Mutating a minibinder against a C2 domain-containing protein

The target was a C2 domain-containing protein from Mortierellaceae.

Target sequence: MAAPMPHKLGILVAIPIKGRRLTNRSGGKQSPYVQLRVSDQQKRTKASLIASVEPEWDQEVRFDVFHGQLNMHVALHDDGKKNELIGEGLLLLNEVIDKGELDVWFPIKYKGVHAGDIYFELTFYAAVSMLKEHS

Starting binder sequence: MSEEERRERRERRRAAREFLEEARRNLARYPREGNEAIIEELRRQVEEFPDEDKEVLREALEELREEARQ

Computed backbone of the complex, before any changes:
Amino acid sequence: MAAPMPHKLGILVAIPIKGRRLTNRSGGKQSPYVQLRVSDQQKRTKASLIASVEPEWDQEVRFDVFHGQLNMHVALHDDGKKNELIGEGLLLLNEVIDKGELDVWFPIKYKGVHAGDIYFELTFYAAVSMLKEHS
Amino acid sequence: MSEEERRERRERRRAAREFLEEARRNLARYPREGNEAIIEELRRQVEEFPDEDKEVLREALEELREEARQ
């Protein structure tokens, strides 16, 4: 007998396109990559090899989204020996779930201080009708 | 990737989302006895999408199939 599964809302496709205004606390070469987490699903991009403060990734990452899973943790790391955190934030999924798509510059922070922005293209493929779903 | 290529990707993703919205409307509109035939035609149409969209569309269509059985 299986326990009831949480209700699947749909599939999120997240594309971190590029970054801007990234801090570089070491002052050296920086190879940023984006790490994304929805609930227990954690995935990352390859590190950007071209620019230390204005990187480009343009790599899609997909998540199954279930009821109650309405945010995505965003972390930007330097892909070096220390795997240093550049900045992070929590992106709310409510708008993209409601509208199906969202393109946004998302701010990240390090210890409360702005550490740059990441441009996301987000797409949500609904598994059920969202227009008539209320708790 | 260029701005034009990103715009084309956005348009493809809108088409894929619209395809799924139309699929939901069709399954809700017609008698349940025809749902499997509708789903089979939709599966065939998914194979005409670009490769990068096929996997997500297949997964979403299976969720619609399971919902339509109820």

All structures and binding outcomes described here were computed, and none was measured.

The first design combined M1N and R24V. The binder's N-terminal Met1 had rested against target Asp58, while Arg24, in helix 1, had hydrogen-bonded to the backbone of target Ala126. Predicted binding after both mutations was about the same, so the starting binder remained the current lead. Asn1 found no lasting partner, Val24 met target Val128 and Leu131, and contacts along binder helix 3 were reshuffled. Gains may have offset losses, but the effects of the two mutations could not be separated.

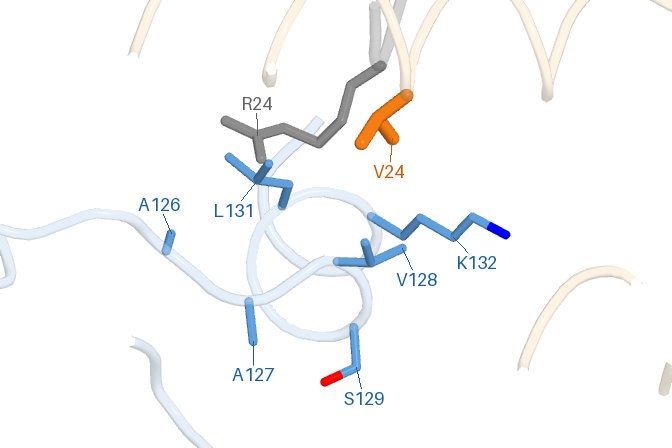
R24V, with the old side chain in gray, the new one in orange, and target residues including Ala126, Val128 and Leu131 in blue. In every panel, a dashed line is a polar contact in that particular model; the description keeps to bonds found in a majority of the models.

R14D changed a helix 1 arginine that lay against target Glu101 and formed a salt bridge with it. The computed verdict was reduced binding, and the mutation was dropped. Asp14 placed its negative charge close to that same glutamate, which probably turned an attraction into a repulsion.

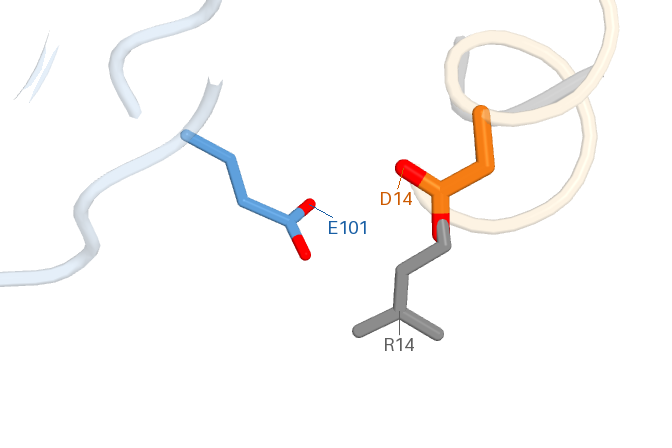
R14D beside target Glu101.

E59M replaced a helix 3 glutamate that touched target Ile11 and sat near the like charge of target Asp64. According to the structural model, binding was essentially unaffected, and the current lead stood. Met59 kept the Ile11 contact and removed the charge pairing, suggesting that this repulsion had cost little.

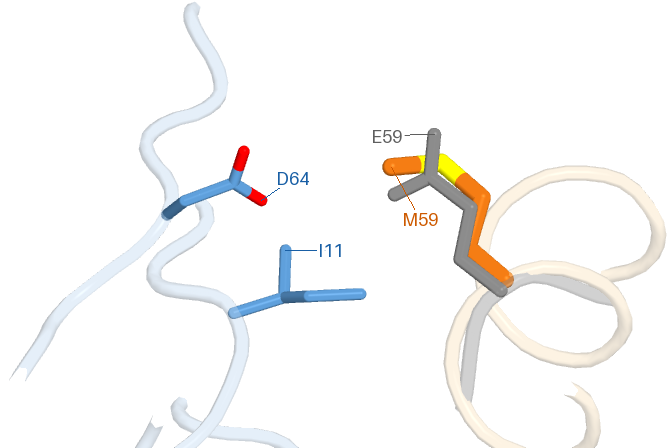
E59M with target Ile11 and Asp64.

The next design paired A28Q in helix 1 with L64V in helix 3. Binder Ala28 had no stable contact with the target, and Leu64 only grazed target Ala127. With these mutations the complex was predicted to strengthen, and the design became the current lead. Gln28 just reached target Ser129, while Val64 settled against Ala127, although the salt bridge from binder Glu55 to target Arg62 was lost. A snugger fit of the compact valine was a plausible reason, but neither mutation was tested alone.

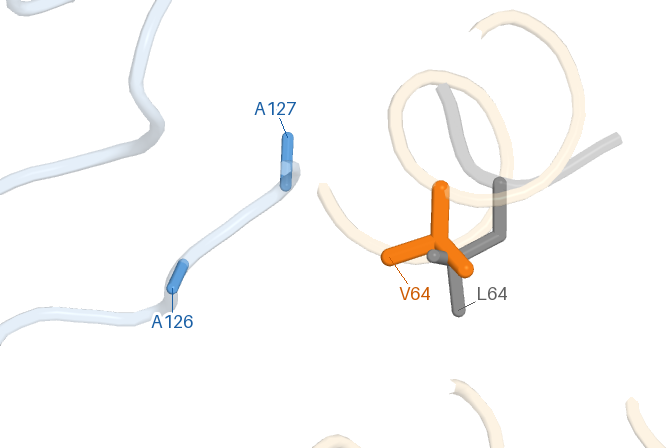
L64V with target Ala126 and Ala127.

V56I enlarged a helix 3 valine nestled against target Ile11 and Tyr125. The model left the interface about as strong as in the current lead, so valine was retained. Ile56 kept both partners and also reached target Arg62. Binder Glu55 regained its salt bridge, while binder Arg14 lost its packing against target Glu101. The site seemed to accept a slightly larger aliphatic side chain without rewarding it.

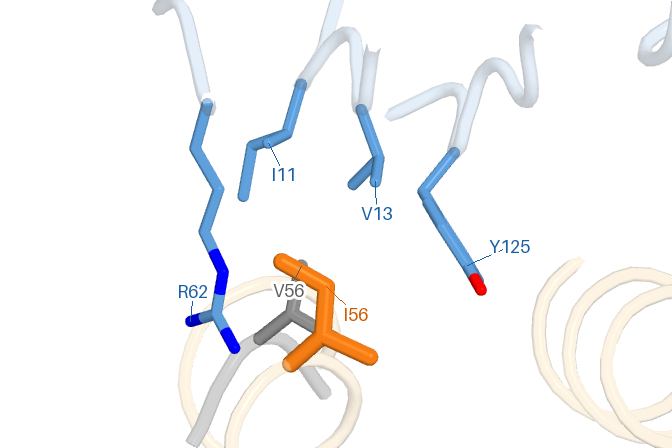
V56I among target Ile11, Val13, Arg62 and Tyr125.

R14L put leucine in place of the binder arginine paired with target Glu101. Against the current lead, this design was predicted to be worse, and it was set aside. Leu14 made only glancing contact with the glutamate. Since both an acidic and a nonpolar replacement had fared worse, the positive charge was probably what mattered here.

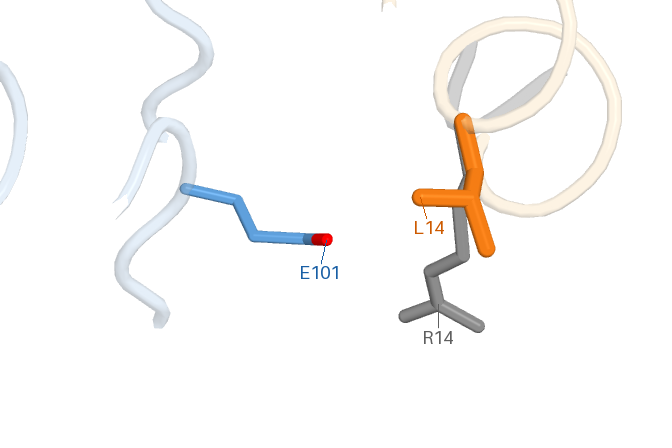
R14L beside target Glu101.

E67A trimmed a glutamate near the end of helix 3 that leaned on target Val128. Predicted binding after the mutation was stronger, and it joined A28Q and L64V in the current lead. Ala67 merely brushed target Ala127 and Val128, and the salt bridge between binder Glu55 and target Arg62 returned. Holding a charge against a nonpolar surface costs it some hydration, so removing the carboxylate may have relieved a penalty.

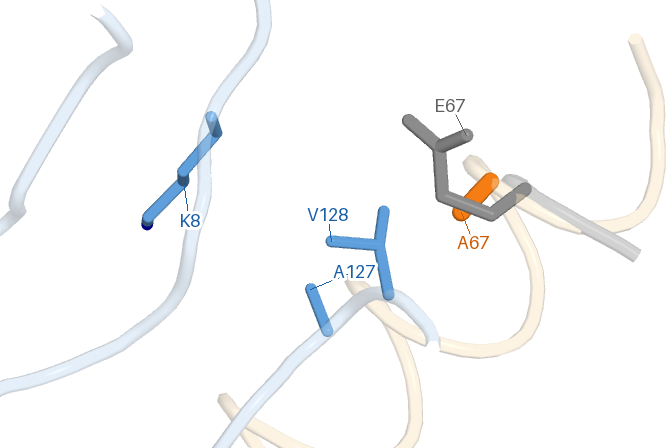
E67A with target Lys8, Ala127 and Val128.

V56H introduced an imidazole ring where the binder's valine met target Ile11 and Tyr125. The model's verdict was greatly reduced binding, and valine stayed. His56 kept Tyr125 but traded Ile11 for target Val13 and hydrogen-bonded to target Glu60. Target Arg62 also switched its salt bridge from binder Glu55 to Glu59. Given that isoleucine had been tolerated, this largely hydrophobic patch probably suited an aliphatic group better than a polar ring, even one that found a hydrogen bond.

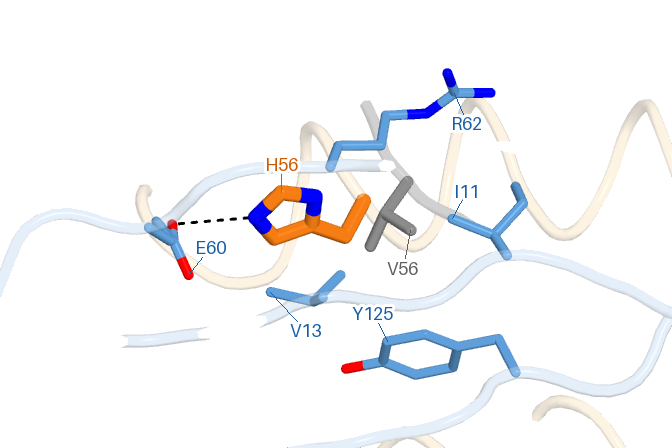
V56H among target Ile11, Val13, Glu60, Arg62 and Tyr125.

R9K altered a helix 1 arginine that lay on target Ile15 and formed salt bridges with target Asp58 and Glu121. According to the structural model, binding decreased sharply, so the mutation was not kept. Lys9 scarcely reached Asp58 and made neither salt bridge, and binder Glu55 lost its link to target Arg62. Charge alone was apparently insufficient: lysine is shorter and lacks the broad guanidinium group that lets arginine span separate carboxylates.

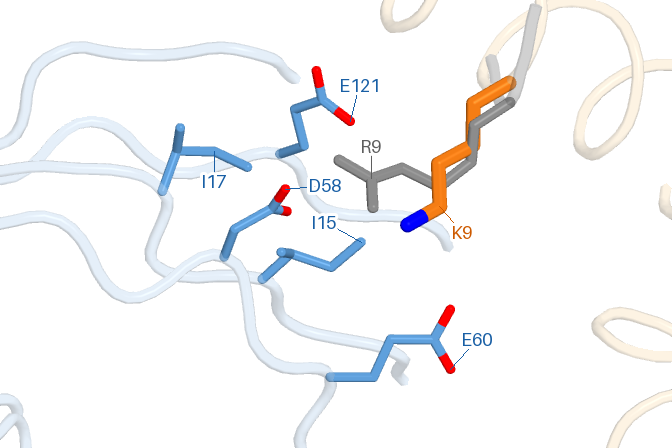
R9K with target residues including Ile15, Asp58 and Glu121.

V64W exchanged the helix 3 valine resting on target Ala127 for tryptophan. Owing to this mutation, the modelled complex weakened greatly, and the current lead was unchanged. Trp64 lay against target Val128 instead. Binder Glu63 came near the like charge of target Asp64, and binder Arg17 lost its hydrogen bond to the backbone of target Gly100. The large ring probably could not occupy valine's place and disturbed the fit of both contacting helices.

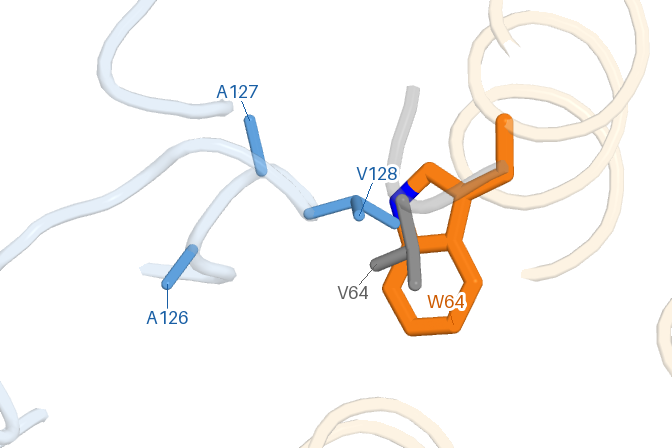
V64W with target Ala126, Ala127 and Val128.

E63N changed a helix 3 glutamate that, in the current lead, lay against target Lys8 and formed a salt bridge with it. The model indicated a stronger interface, and this design became the current lead. Asn63 stayed against the lysine, now through a hydrogen bond, and also contacted target Ala127. Exposed salt bridges often contribute little net energy, so a shorter, neutral side chain that kept a polar link and added packing may have been a good trade.

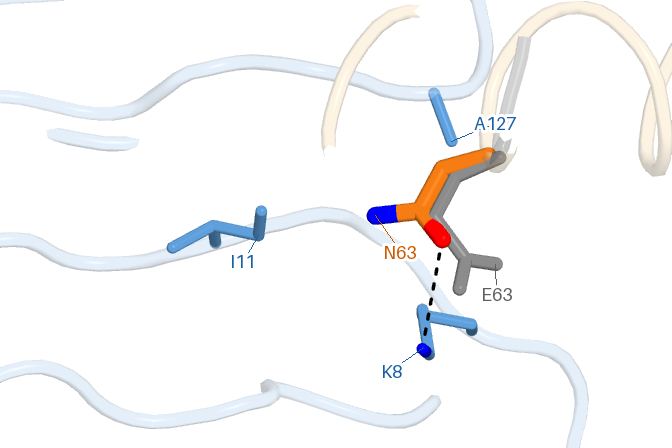
E63N with target Lys8, Ile11 and Ala127.

R10Y replaced a helix 1 arginine that formed a salt bridge with target Asp103 and touched target Glu121. Relative to the current lead, the prediction was far worse, and the design was discarded. Tyr10 instead lay against target Glu101 and hydrogen-bonded to it. Binder Ala16 gained contact with target Tyr125, while binder Arg6 left target Ile17. A neutral ring was probably a poor substitute for a cation on this acidic stretch of strands.

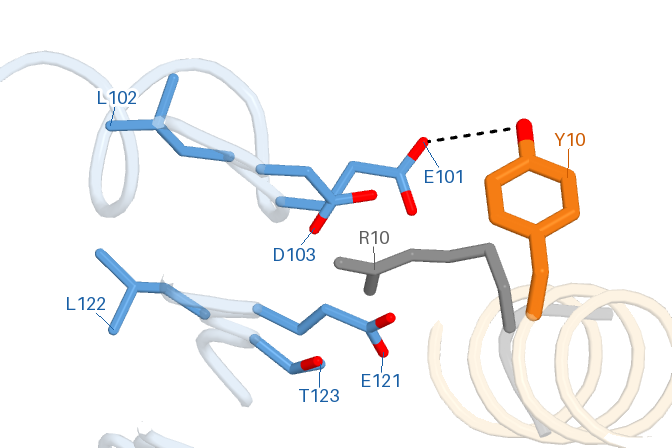
R10Y with target residues including Glu101, Asp103 and Glu121.

R10A cut the same arginine, the partner of target Asp103 and Glu121, down to a methyl group. Computed binding afterward was much weaker, and arginine was retained. Ala10 held no persistent contact, and the binder shifted on the target. Together with the tyrosine result, this suggested that Arg10 helped anchor the binder through its reach and charge.

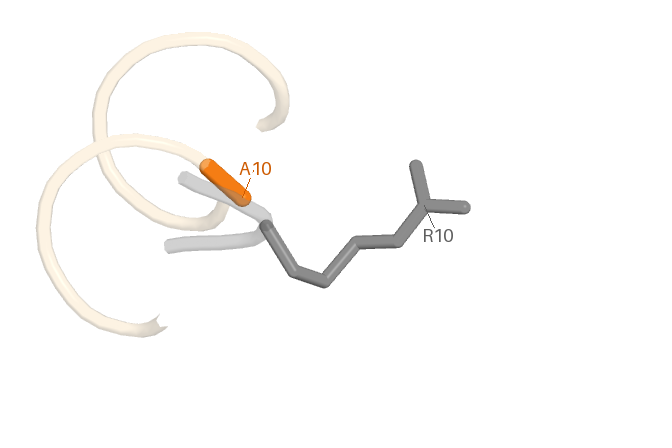
R10A, with the old binder laid onto the new pose and no target residue near enough to be drawn.

R17Y changed another helix 1 arginine. It had lain across target Gly100, Thr123 and Tyr125, hydrogen-bonded to the Gly100 backbone and formed a salt bridge with target Glu101. The predicted verdict was severely reduced binding, and the current lead stood. The variant could not be placed on the target with confidence, so its contacts were unknown. Tyrosine presumably could not reproduce arginine's combination of charge, flexibility and hydrogen bonding.

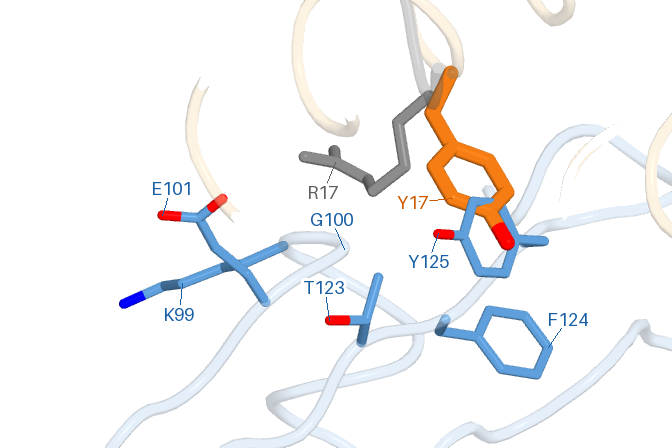
R17Y laid onto the earlier design's pose, with target residues including Gly100, Glu101, Thr123 and Tyr125.

A60D added a carboxylate to a helix 3 alanine that sat against target Tyr125. According to the structural model, binding fell steeply, and alanine was kept. Asp60 contacted target Ala127 and Val128 instead, hydrogen-bonding to the latter's backbone. Binder Asn63 lost hold of target Lys8, and binder Val64 slid from Ala127 to Val128. The spot beside the tyrosine probably could not accommodate a larger, charged group, which displaced neighboring contacts.

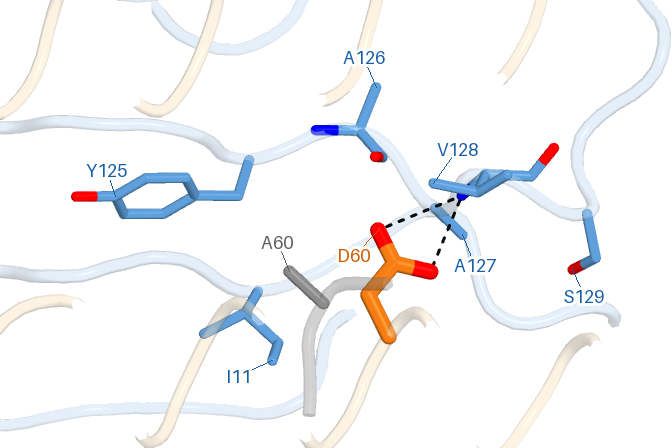
A60D with target residues including Tyr125, Ala127 and Val128.

R13Y and N63H were made together. In helix 1, Arg13 had formed a salt bridge with target Glu60, while in helix 3, Asn63 had engaged target Lys8 and Ala127. With this pair the predicted complex became far weaker, and neither was carried forward. Tyr13 hydrogen-bonded to Glu60 and touched target Ile15 and Thr123, while His63 kept Lys8 but exchanged Ala127 for target Ile11. Binder Arg10 also lost its contact with target Glu121. The missing salt bridge or the added bulk might have been responsible, but the loss could not be assigned to either mutation.

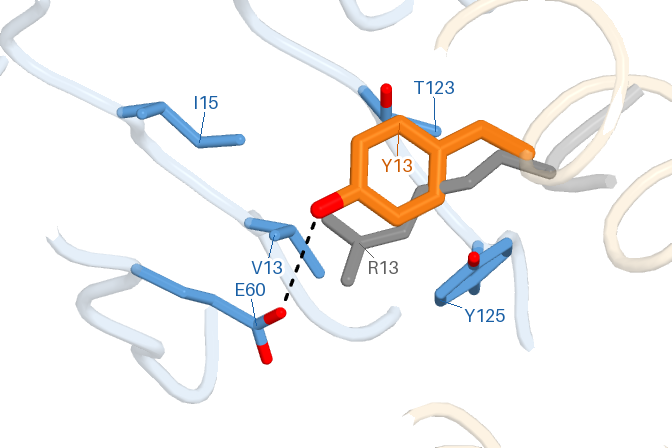
R13Y with target residues including Ile15, Glu60 and Thr123.

R9N returned to the binder arginine that engaged target Ile15, Asp58 and Glu121. The model showed an interface of about the same strength, and the current lead was retained. Asn9 made no lasting contact, but binder Arg13 left target Glu60 and took over Ile15 and Glu121. That compensation had not appeared with lysine, which may explain why the seemingly more conservative R9K fared so much worse.

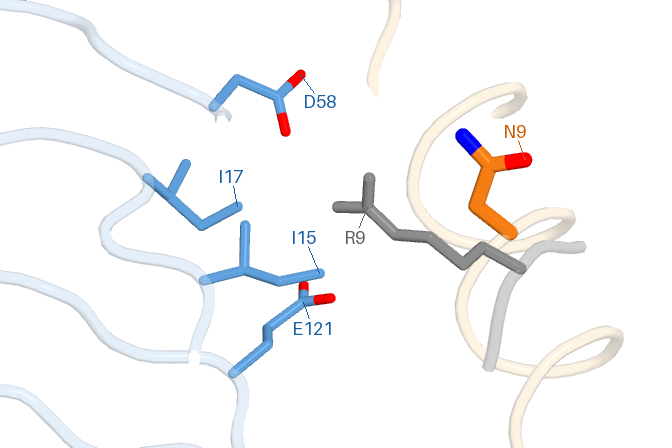
R9N with target Ile15, Ile17, Asp58 and Glu121.

E55F replaced the helix 3 glutamate that formed a salt bridge with target Arg62. Compared with the current lead, the design was predicted to be roughly equivalent, and it was not adopted. Phe55 only skimmed that arginine, binder Val56 lost contact with it, and binder Leu57 gained contact with target Tyr125. The salt bridge had come and gone in earlier designs without tracking their outcomes, so it probably contributed little.

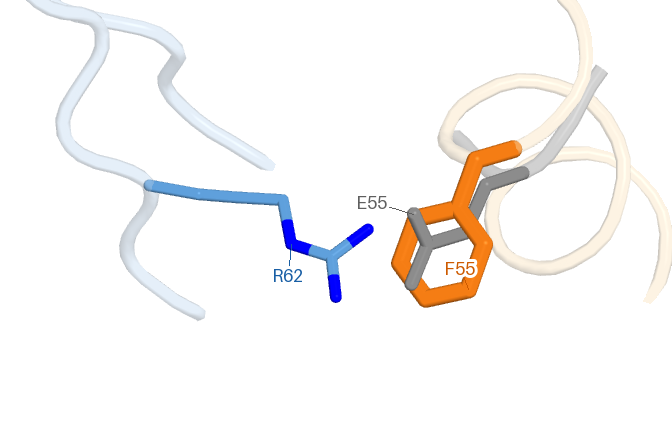
E55F beside target Arg62.

The best design overall carried A28Q, E63N, L64V and E67A. It was predicted to bind far better than the starting binder, and its interface was modelled with confidence.

Final binder sequence: MSEEERRERRERRRAAREFLEEARRNLQRYPREGNEAIIEELRRQVEEFPDEDKEVLREALENVREAARQ

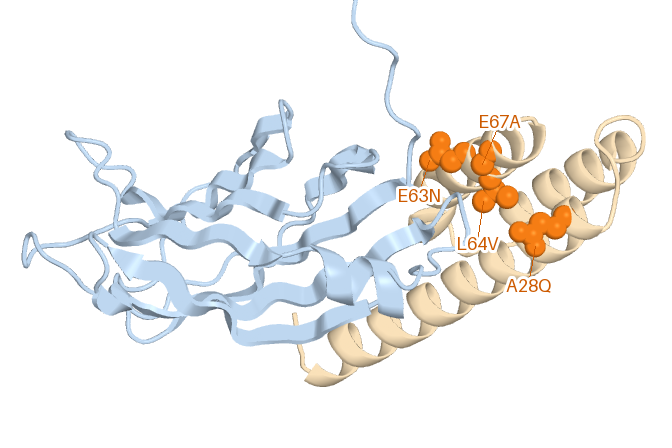
The whole final complex, with the target in pale blue, the binder in pale orange and the side chains that differ from the start as orange spheres.

On binder helix 1, the predictions favored arginines facing the target's acidic residues: Arg10 at Asp103, Arg14 at Glu101, and Arg17 spanning Gly100, Glu101, Thr123 and Tyr125. Every replacement tried at these positions lowered predicted binding. Binder position 9 accepted asparagine, apparently because Arg13 could fill in, but not lysine. The case for Arg13 itself was less certain, since it was never mutated alone.

On binder helix 3, the predictions favored compact, uncharged side chains: valine or isoleucine at 56 against target Ile11 and Tyr125, alanine at 60 against Tyr125, asparagine at 63 against target Lys8 and Ala127, valine at 64 (introduced alongside Gln28) against Ala127, and alanine at 67. Positions 55 and 59 tolerated the nonpolar replacements tried. The changes they disfavored were a polar ring at 56, an acid at 60 and a bulky aromatic at 64, even though each made new contacts with the target.